Designing a nanobody against a DUF6968 domain-containing protein

The target is a DUF6968 domain-containing protein: MLKRRLNLKIQNSLLFVDIRVFPPRESDGCWMCRYEIEWPEGRQTMEAGGSDSVQSLIGALQMIGADLYTSSYHRNGELQSLGDGWTGYGFPVPYNLRDALIGEDARFF

The starting nanobody, numbered sequentially rather than by an antibody scheme: DVQLQASGGGSVQAGGSLRLSCVASQNISDFYDMGWYRQVPGSQRERVALITNDIWAIAGSVEGRFTISRDNAKNSIYLQMNNLKPEDSAVYYCRAYDGEEYWGQGTQVTVSS

The two are predicted to dock like this:
Amino acid sequence: MLKRRLNLKIQNSLLFVDIRVFPPRESDGCWMCRYEIEWPEGRQTMEAGGSDSVQSLIGALQMIGADLYTSSYHRNGELQSLGDGWTGYGFPVPYNLRDALIGEDARFF
Amino acid sequence: DVQLQASGGGSVQAGGSLRLSCVASQNISDFYDMGWYRQVPGSQRERVALITNDIWAIAGSVEGRFTISRDNAKNSIYLQMNNLKPEDSAVYYCRAYDGEEYWGQGTQVTVSS
Repeated sequence: MLKRRLNLKIQNSLLFVDIRVFPPRESDGCWMCRYEIEWPEGRQTMEAGGSDSVQSLIGALQMIGADLYTSSYHRNGELQSLGDGWTGYGFPVPYNLRDALIGEDARFF
Repeated sequence: DVQLQASGGGSVQAGGSLRLSCVASQNISDFYDMGWYRQVPGSQRERVALITNDIWAIAGSVEGRFTISRDNAKNSIYLQMNNLKPEDSAVYYCRAYDGEEYWGQGTQVTVSS
């Protein structure tokens, strides 16, 4: 299981967004990669699909990036960068969202 | 002005199938993502499926039963719903996002036991 924690700053509160990515599994002729995002309003559980295990994993990472960059938390400046010199969240995005990337996310993904 | 037209809802017995369609008024390649959400009265809308380019994801609660697809030539996305259960009953909404959020009018899905 892969894990990452991002910080949320809302007014005077520090909250966390815990992200989990699970090993890809085969399901009915395709591969599925489960990921979870623990938003303050509740846990979001999704399954990204792919033609092989690697594609499903890459898809899950890109969908996490998409969820982060399209969130109101990102839009409102509340979702904090990964830190330690990395501006951005450390996740890639689907190709059509590449212009939304910031900082090191834009440089490396 | 973006318009999303959702259709395909209806009543079905448990174990049945339905196919939802959502037609956009512009090229869907211009959106960052599109998807399906559902809502039961008194609850928050929940994400059911997302699609962006050729990458897609399904909610864990419907994995193995629902499939999202896209047809750029028809400016449409679809939700194929198989093996429907009474807990799938909800109003289903099409959503598109391009930096602004766009919602279709809901289509009711009712699954009787």

All structures and outcomes here are computed predictions, plausible but not checked by measurement.

The first trial is W56L+A57I, in the binder's CDR2. W56 rests against target M32 and G49 and shares a backbone hydrogen bond with G49, while A57 touches target M46. With this pair, the binder is expected to bind far less tightly. No reliable pose emerges, so neither mutation can be singled out. The starting design remains the current lead.

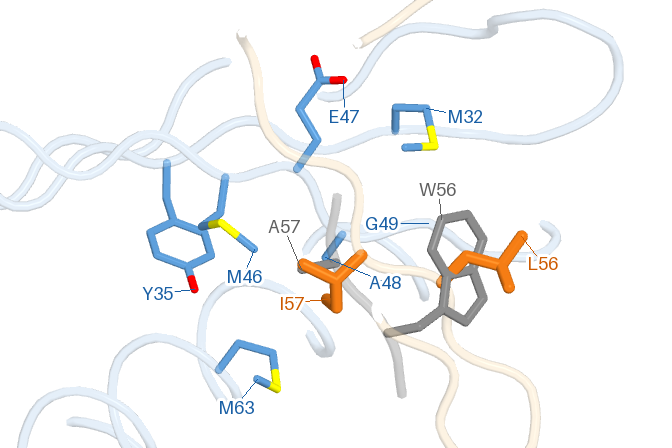
W56L+A57I near target M32, M46 and G49, with old side chains in gray, new ones in orange and target residues in blue. Each close-up shows one of several predicted models, with close polar atoms joined by dashes; the description keeps to bonds found in a majority of the models.

Next is F31R in CDR1, where F31 hydrogen-bonds to target N96 through its backbone. The mutation leaves predicted binding about the same and is not kept. Arginine only grazes N96, and binder Y32 loses its hold on that loop. A new hydrogen bond from binder R47 to target Q44 may compensate.

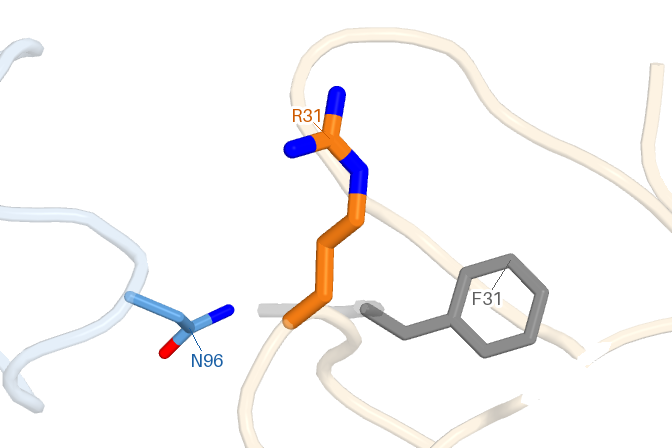
F31R beside target N96, with the old binder laid onto the new pose.

W56V+I58W replaces the tryptophan lying on target M32 and G49, along with an isoleucine whose backbone pairs with target E47. In this mutant, predicted binding is greatly diminished. The binder cannot be placed with confidence. Both positions pair with a target strand, an arrangement that either mutation might disturb.

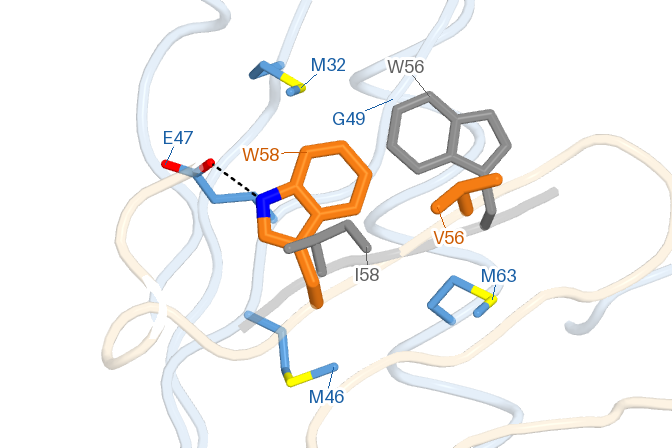
W56V+I58W near target M32, E47 and G49.

I58L+Y97W changes the same partner of target E47, plus a CDR3 tyrosine that touches target T70 and hydrogen-bonds to target R75. Predicted binding moves downward. L58 keeps the backbone bond, and W97 lies against target T70 and L97 but makes no bond to R75. The missing hydroxyl is a plausible cause, though neither mutation is tested alone.

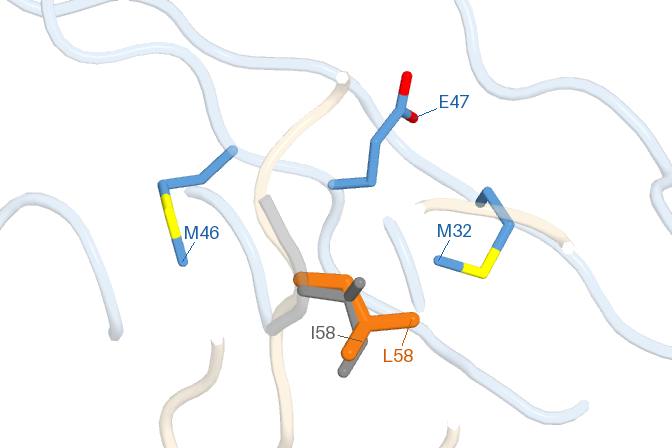
I58L with target M32, M46 and E47.

F31Y adds a hydroxyl to the residue whose backbone bonds to target N96. Under this mutation, the modelled interface becomes neither stronger nor weaker, and the current lead stays. Like arginine, tyrosine hardly reaches N96, suggesting that this side chain contributes little.

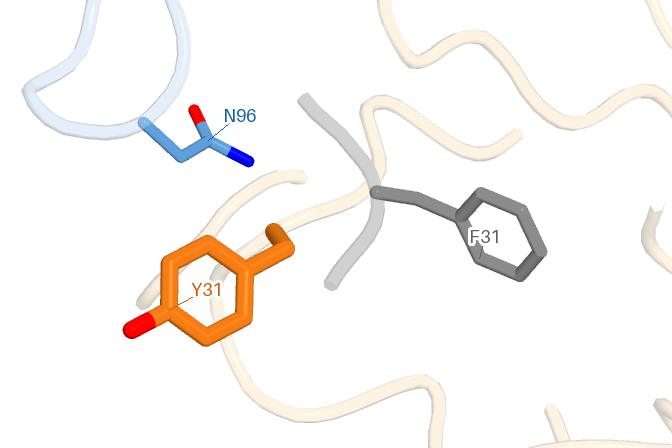
F31Y beside target N96, with the old binder overlaid on the new pose.

N53H alters a CDR2 residue that sits against target N96. Relative to the current lead, it makes the predicted interaction weaker. Histidine still touches N96, but binder T52 loses its hydrogen bond to that residue, perhaps because the larger ring shifts the local fit.

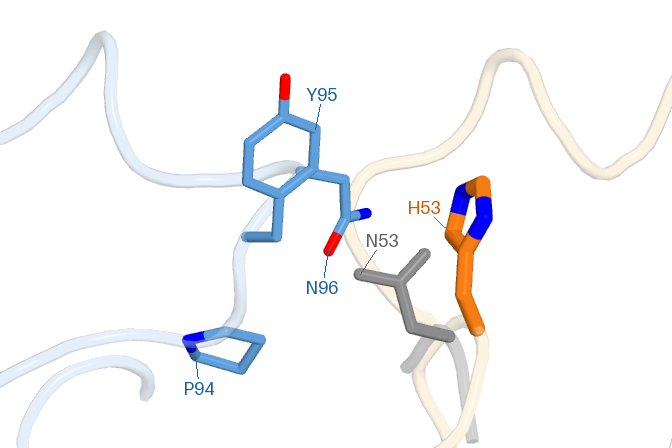
N53H next to target P94, Y95 and N96.

D33Y replaces a CDR1 aspartate that only brushes target T70. With D33Y, the binder is expected to bind more tightly, and it becomes the current lead. The tyrosine both leans on T70 and hydrogen-bonds to it. A long aromatic side chain probably spans a gap to the target helix that the short, charged aspartate cannot.

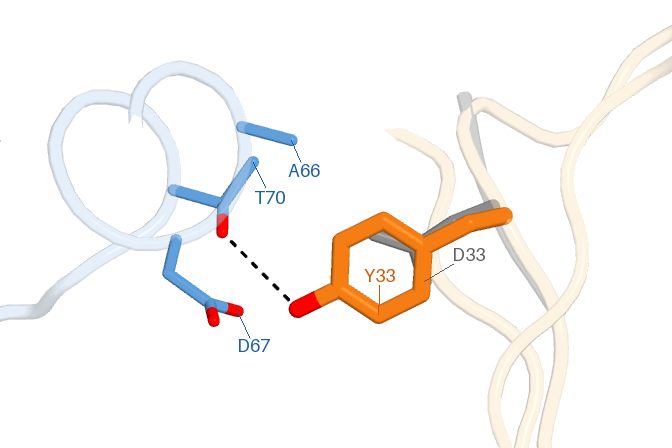
D33Y facing target A66, D67 and T70.

Y32W enlarges the neighboring residue, which contacts target L97 and bonds through its backbone to target N96. It leaves computed binding essentially unchanged and is not carried forward. Tryptophan spreads over target T70, N96, L97 and A100 and bonds to the N96 backbone. Binder T52 loses its own bond to N96, however, which may offset the gain.

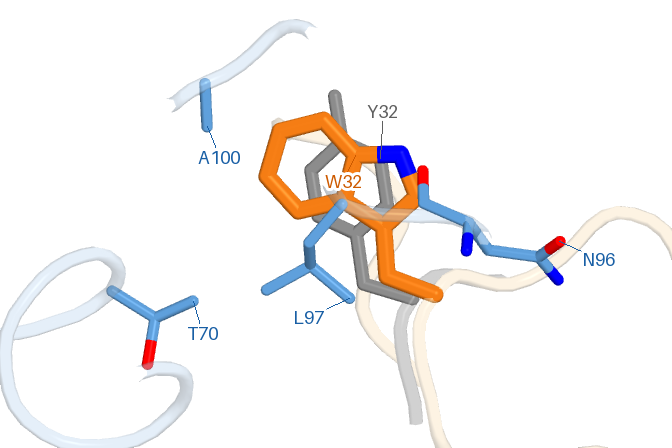
Y32W among target T70, N96, L97 and A100.

T52S+A57S puts two serines into CDR2. T52 touches target M63 and P94 and hydrogen-bonds to target N96, while A57 sits on target M46 and A48. The mutant's predicted binding is enhanced, so both join D33Y in the current lead. S52 retains only the P94 contact. S57 keeps alanine's contacts and adds packing and a hydrogen bond with target Y35, while binder Y33 switches its hydrogen bond from target T70 to D67. A small hydroxyl reaching Y35 is an attractive explanation, but the credit belongs to the pair.

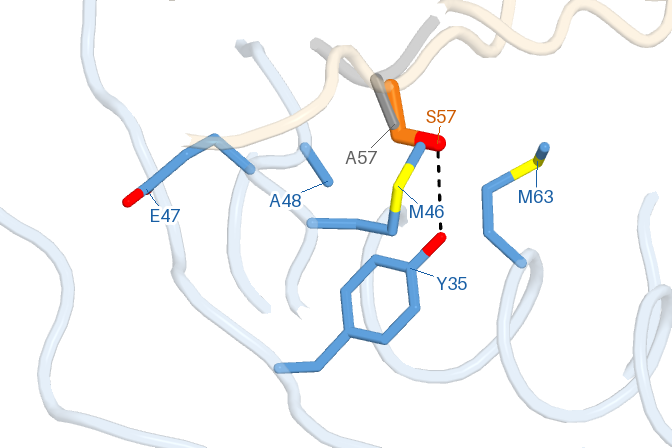
A57S with target Y35, M46 and A48.

S52A+W56P changes the serine on target P94 and the tryptophan on target M32 and G49. The predicted direction for binding is downward. A52 touches target M63 and P94, and P56 keeps the G49 backbone bond but no longer reaches M32. Losing the ring's cover over that methionine may matter, although this trial cannot separate the mutations.

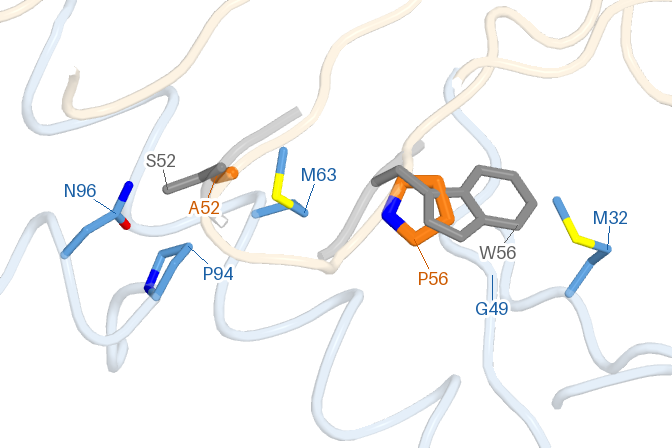
S52A+W56P near target M32, G49, M63 and P94.

S52F places an aromatic ring where serine touches target P94. Under S52F, the interface is predicted to become weaker. Phenylalanine reaches target M63, A66 and P94, but binder Y33 loses its contact with A66 and its bond to target D67. The two rings probably compete for the same stretch of helix.

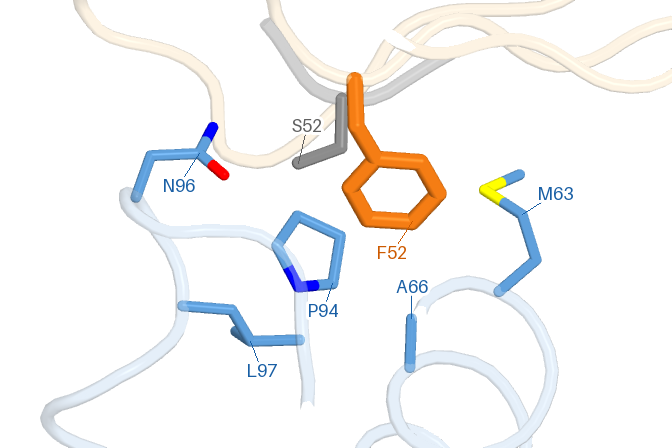
S52F against target M63, A66 and P94.

Y33W replaces a tyrosine that now lies on target M63 and A66 and bonds to target D67. Relative to the current lead, it makes the modelled interaction stronger, and it is carried forward with both serines. W33 hydrogen-bonds to target T70, binder F31 regains its backbone bond to target N96, and binder I58 settles against target M32. The indole may offer a better-placed hydrogen bond donor, letting the surrounding loops fit more comfortably.

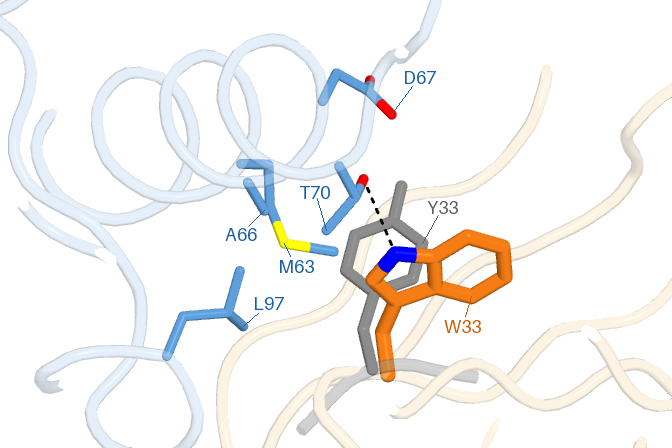
Y33W beside target M63, A66, D67 and T70.

I51F changes a CDR2 residue in only marginal contact with target M63. With I51F, the binder is expected to bind less tightly. Phenylalanine scarcely touches M63 either. Binder I58 leaves target M32 while new hydrogen bonds form to target N96, so the contacts offer no clear explanation.

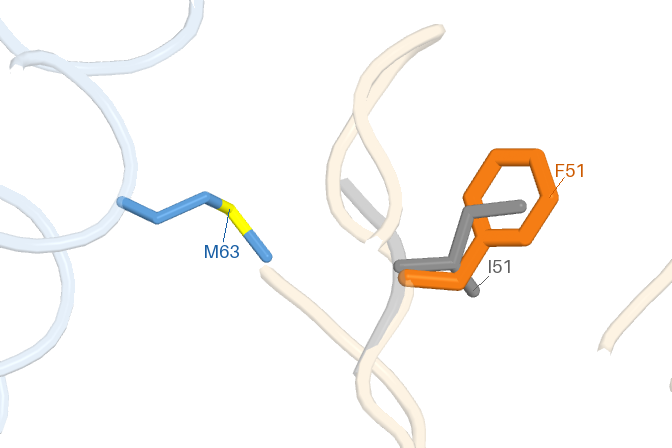
I51F near target M63.

F31I+I55V alters the residue whose backbone bonds to target N96, and an isoleucine nestled among target G59, Q62, M63 and P94. The pair sharply weakens predicted binding. I31 only skims N96, and V55 keeps the same neighbors, so the contacts alone do not explain the size of the drop. Since position 31 tolerates arginine and tyrosine, looser filling by the shorter valine is the likelier cause, though it is not isolated.

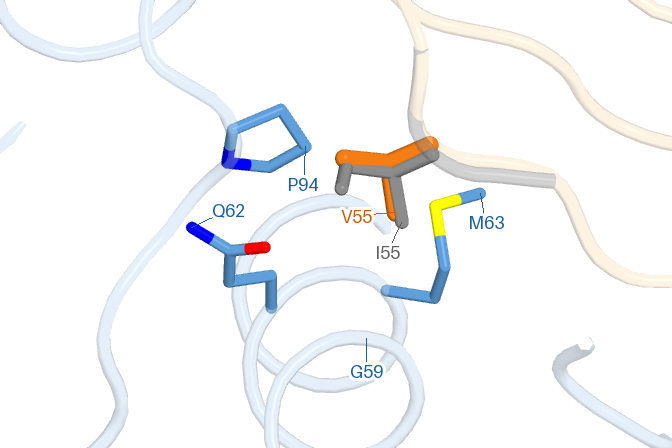
I55V among target G59, Q62, M63 and P94.

S57W replaces the serine that bonds to target Y35 and lies against target M46 and A48. In this mutant, computed binding is severely diminished. No dependable pose is found. The site accepts alanine and serine but probably has no room for an indole, which would also fit the earlier trial containing A57I.

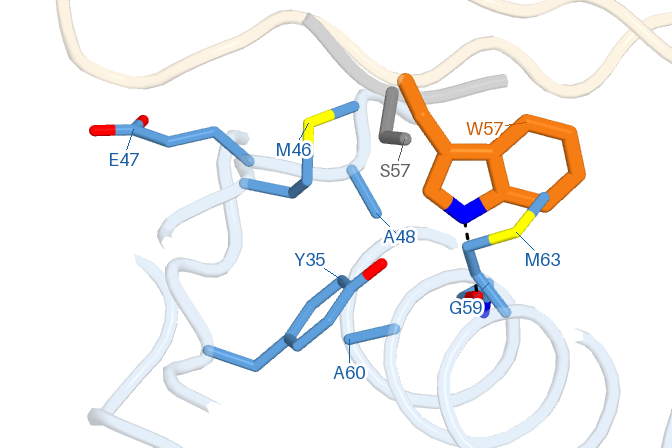
S57W with target Y35, M46, A48 and M63.

Y32K+N53G changes a tyrosine resting on target L97 and an asparagine now at the fringe of target Y95 and N96. Predicted binding goes down. K32 touches N96 and L97, G53 makes little contact, and binder W33 trades its bond to target T70 for packing on L97. That lost bond or glycine's added flexibility could be responsible.

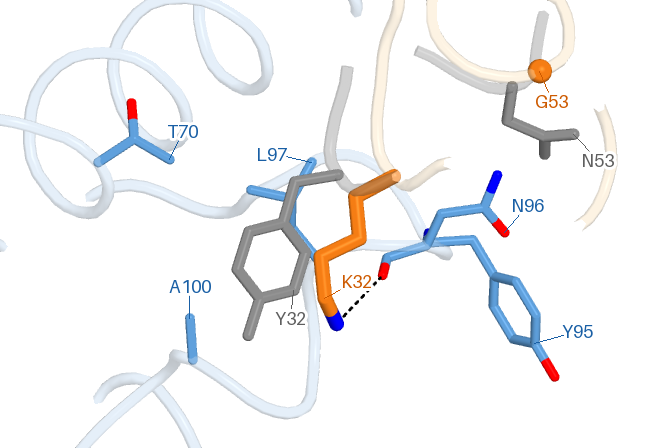
Y32K+N53G near target T70, Y95, N96 and L97.

W56P, on its own, replaces the tryptophan covering target M32 and G49. Under this mutation, the interface is expected to become weaker. Proline preserves the G49 backbone bond but loses M32, and binder S57 no longer packs against target Y35, M46 and A48. The large ring seems both to bury hydrophobic surface and to help seat its neighbor.

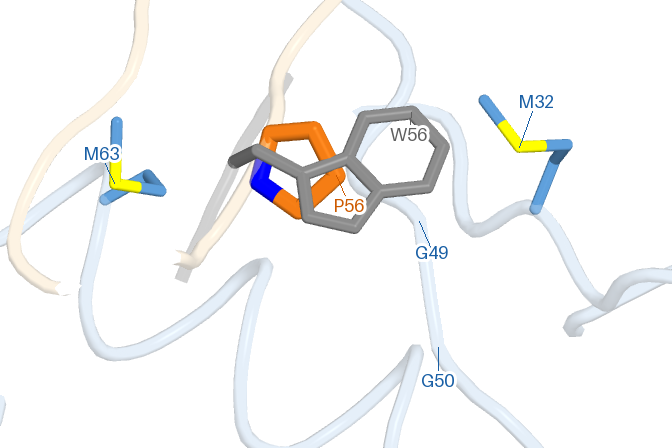
W56P beside target M32, G49 and G50.

The best design overall carries D33W+T52S+A57S. Its interface is confidently modelled, and it is predicted to bind far better than the starting nanobody.

Its sequence: DVQLQASGGGSVQAGGSLRLSCVASQNISDFYWMGWYRQVPGSQRERVALISNDIWSIAGSVEGRFTISRDNAKNSIYLQMNNLKPEDSAVYYCRAYDGEEYWGQGTQVTVSS

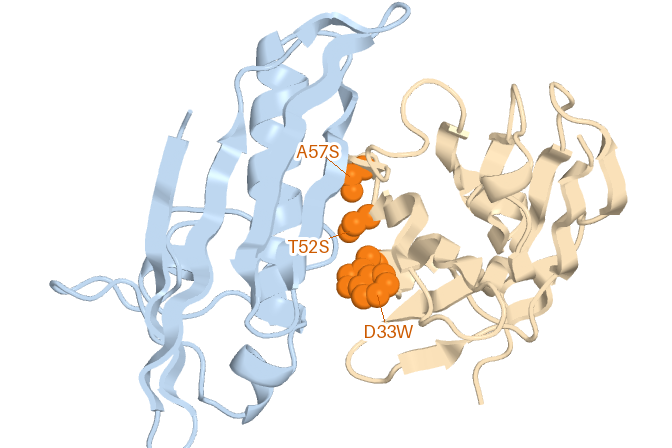
The final complex, with the target in pale blue, the binder in pale orange and the side chains of D33W+T52S+A57S as orange spheres.

The predictions favor a binder whose CDR2 lies along the target strand, with the backbones of positions 56 and 58 bonded to target G49 and E47. Around that pairing they prefer tryptophan at 56 over target M32, isoleucine at 55 between the target helix and P94, and small residues at 52 and 57. Serines there help as a pair, with S57 bonding to target Y35. At binder position 33, they favor a large aromatic that can hydrogen-bond to the helix at target T70, with tryptophan ahead of tyrosine.

Polar contacts complete the modelled interface. Binder Y97 bonds to target R75, and the binder's framework residues R47 and E63 form salt bridges with target D67 and R25, respectively, though no trial tests those bridges.

Binder position 31 tolerates arginine or tyrosine, and 32 tolerates tryptophan, without predicted gain. The predictions argue against bulk at 52 or 57, phenylalanine at 51, histidine at 53 and replacing W56. Less certainly, since the evidence comes from paired mutations, they also discourage shortening I55 or giving up the hydroxyl of Y97.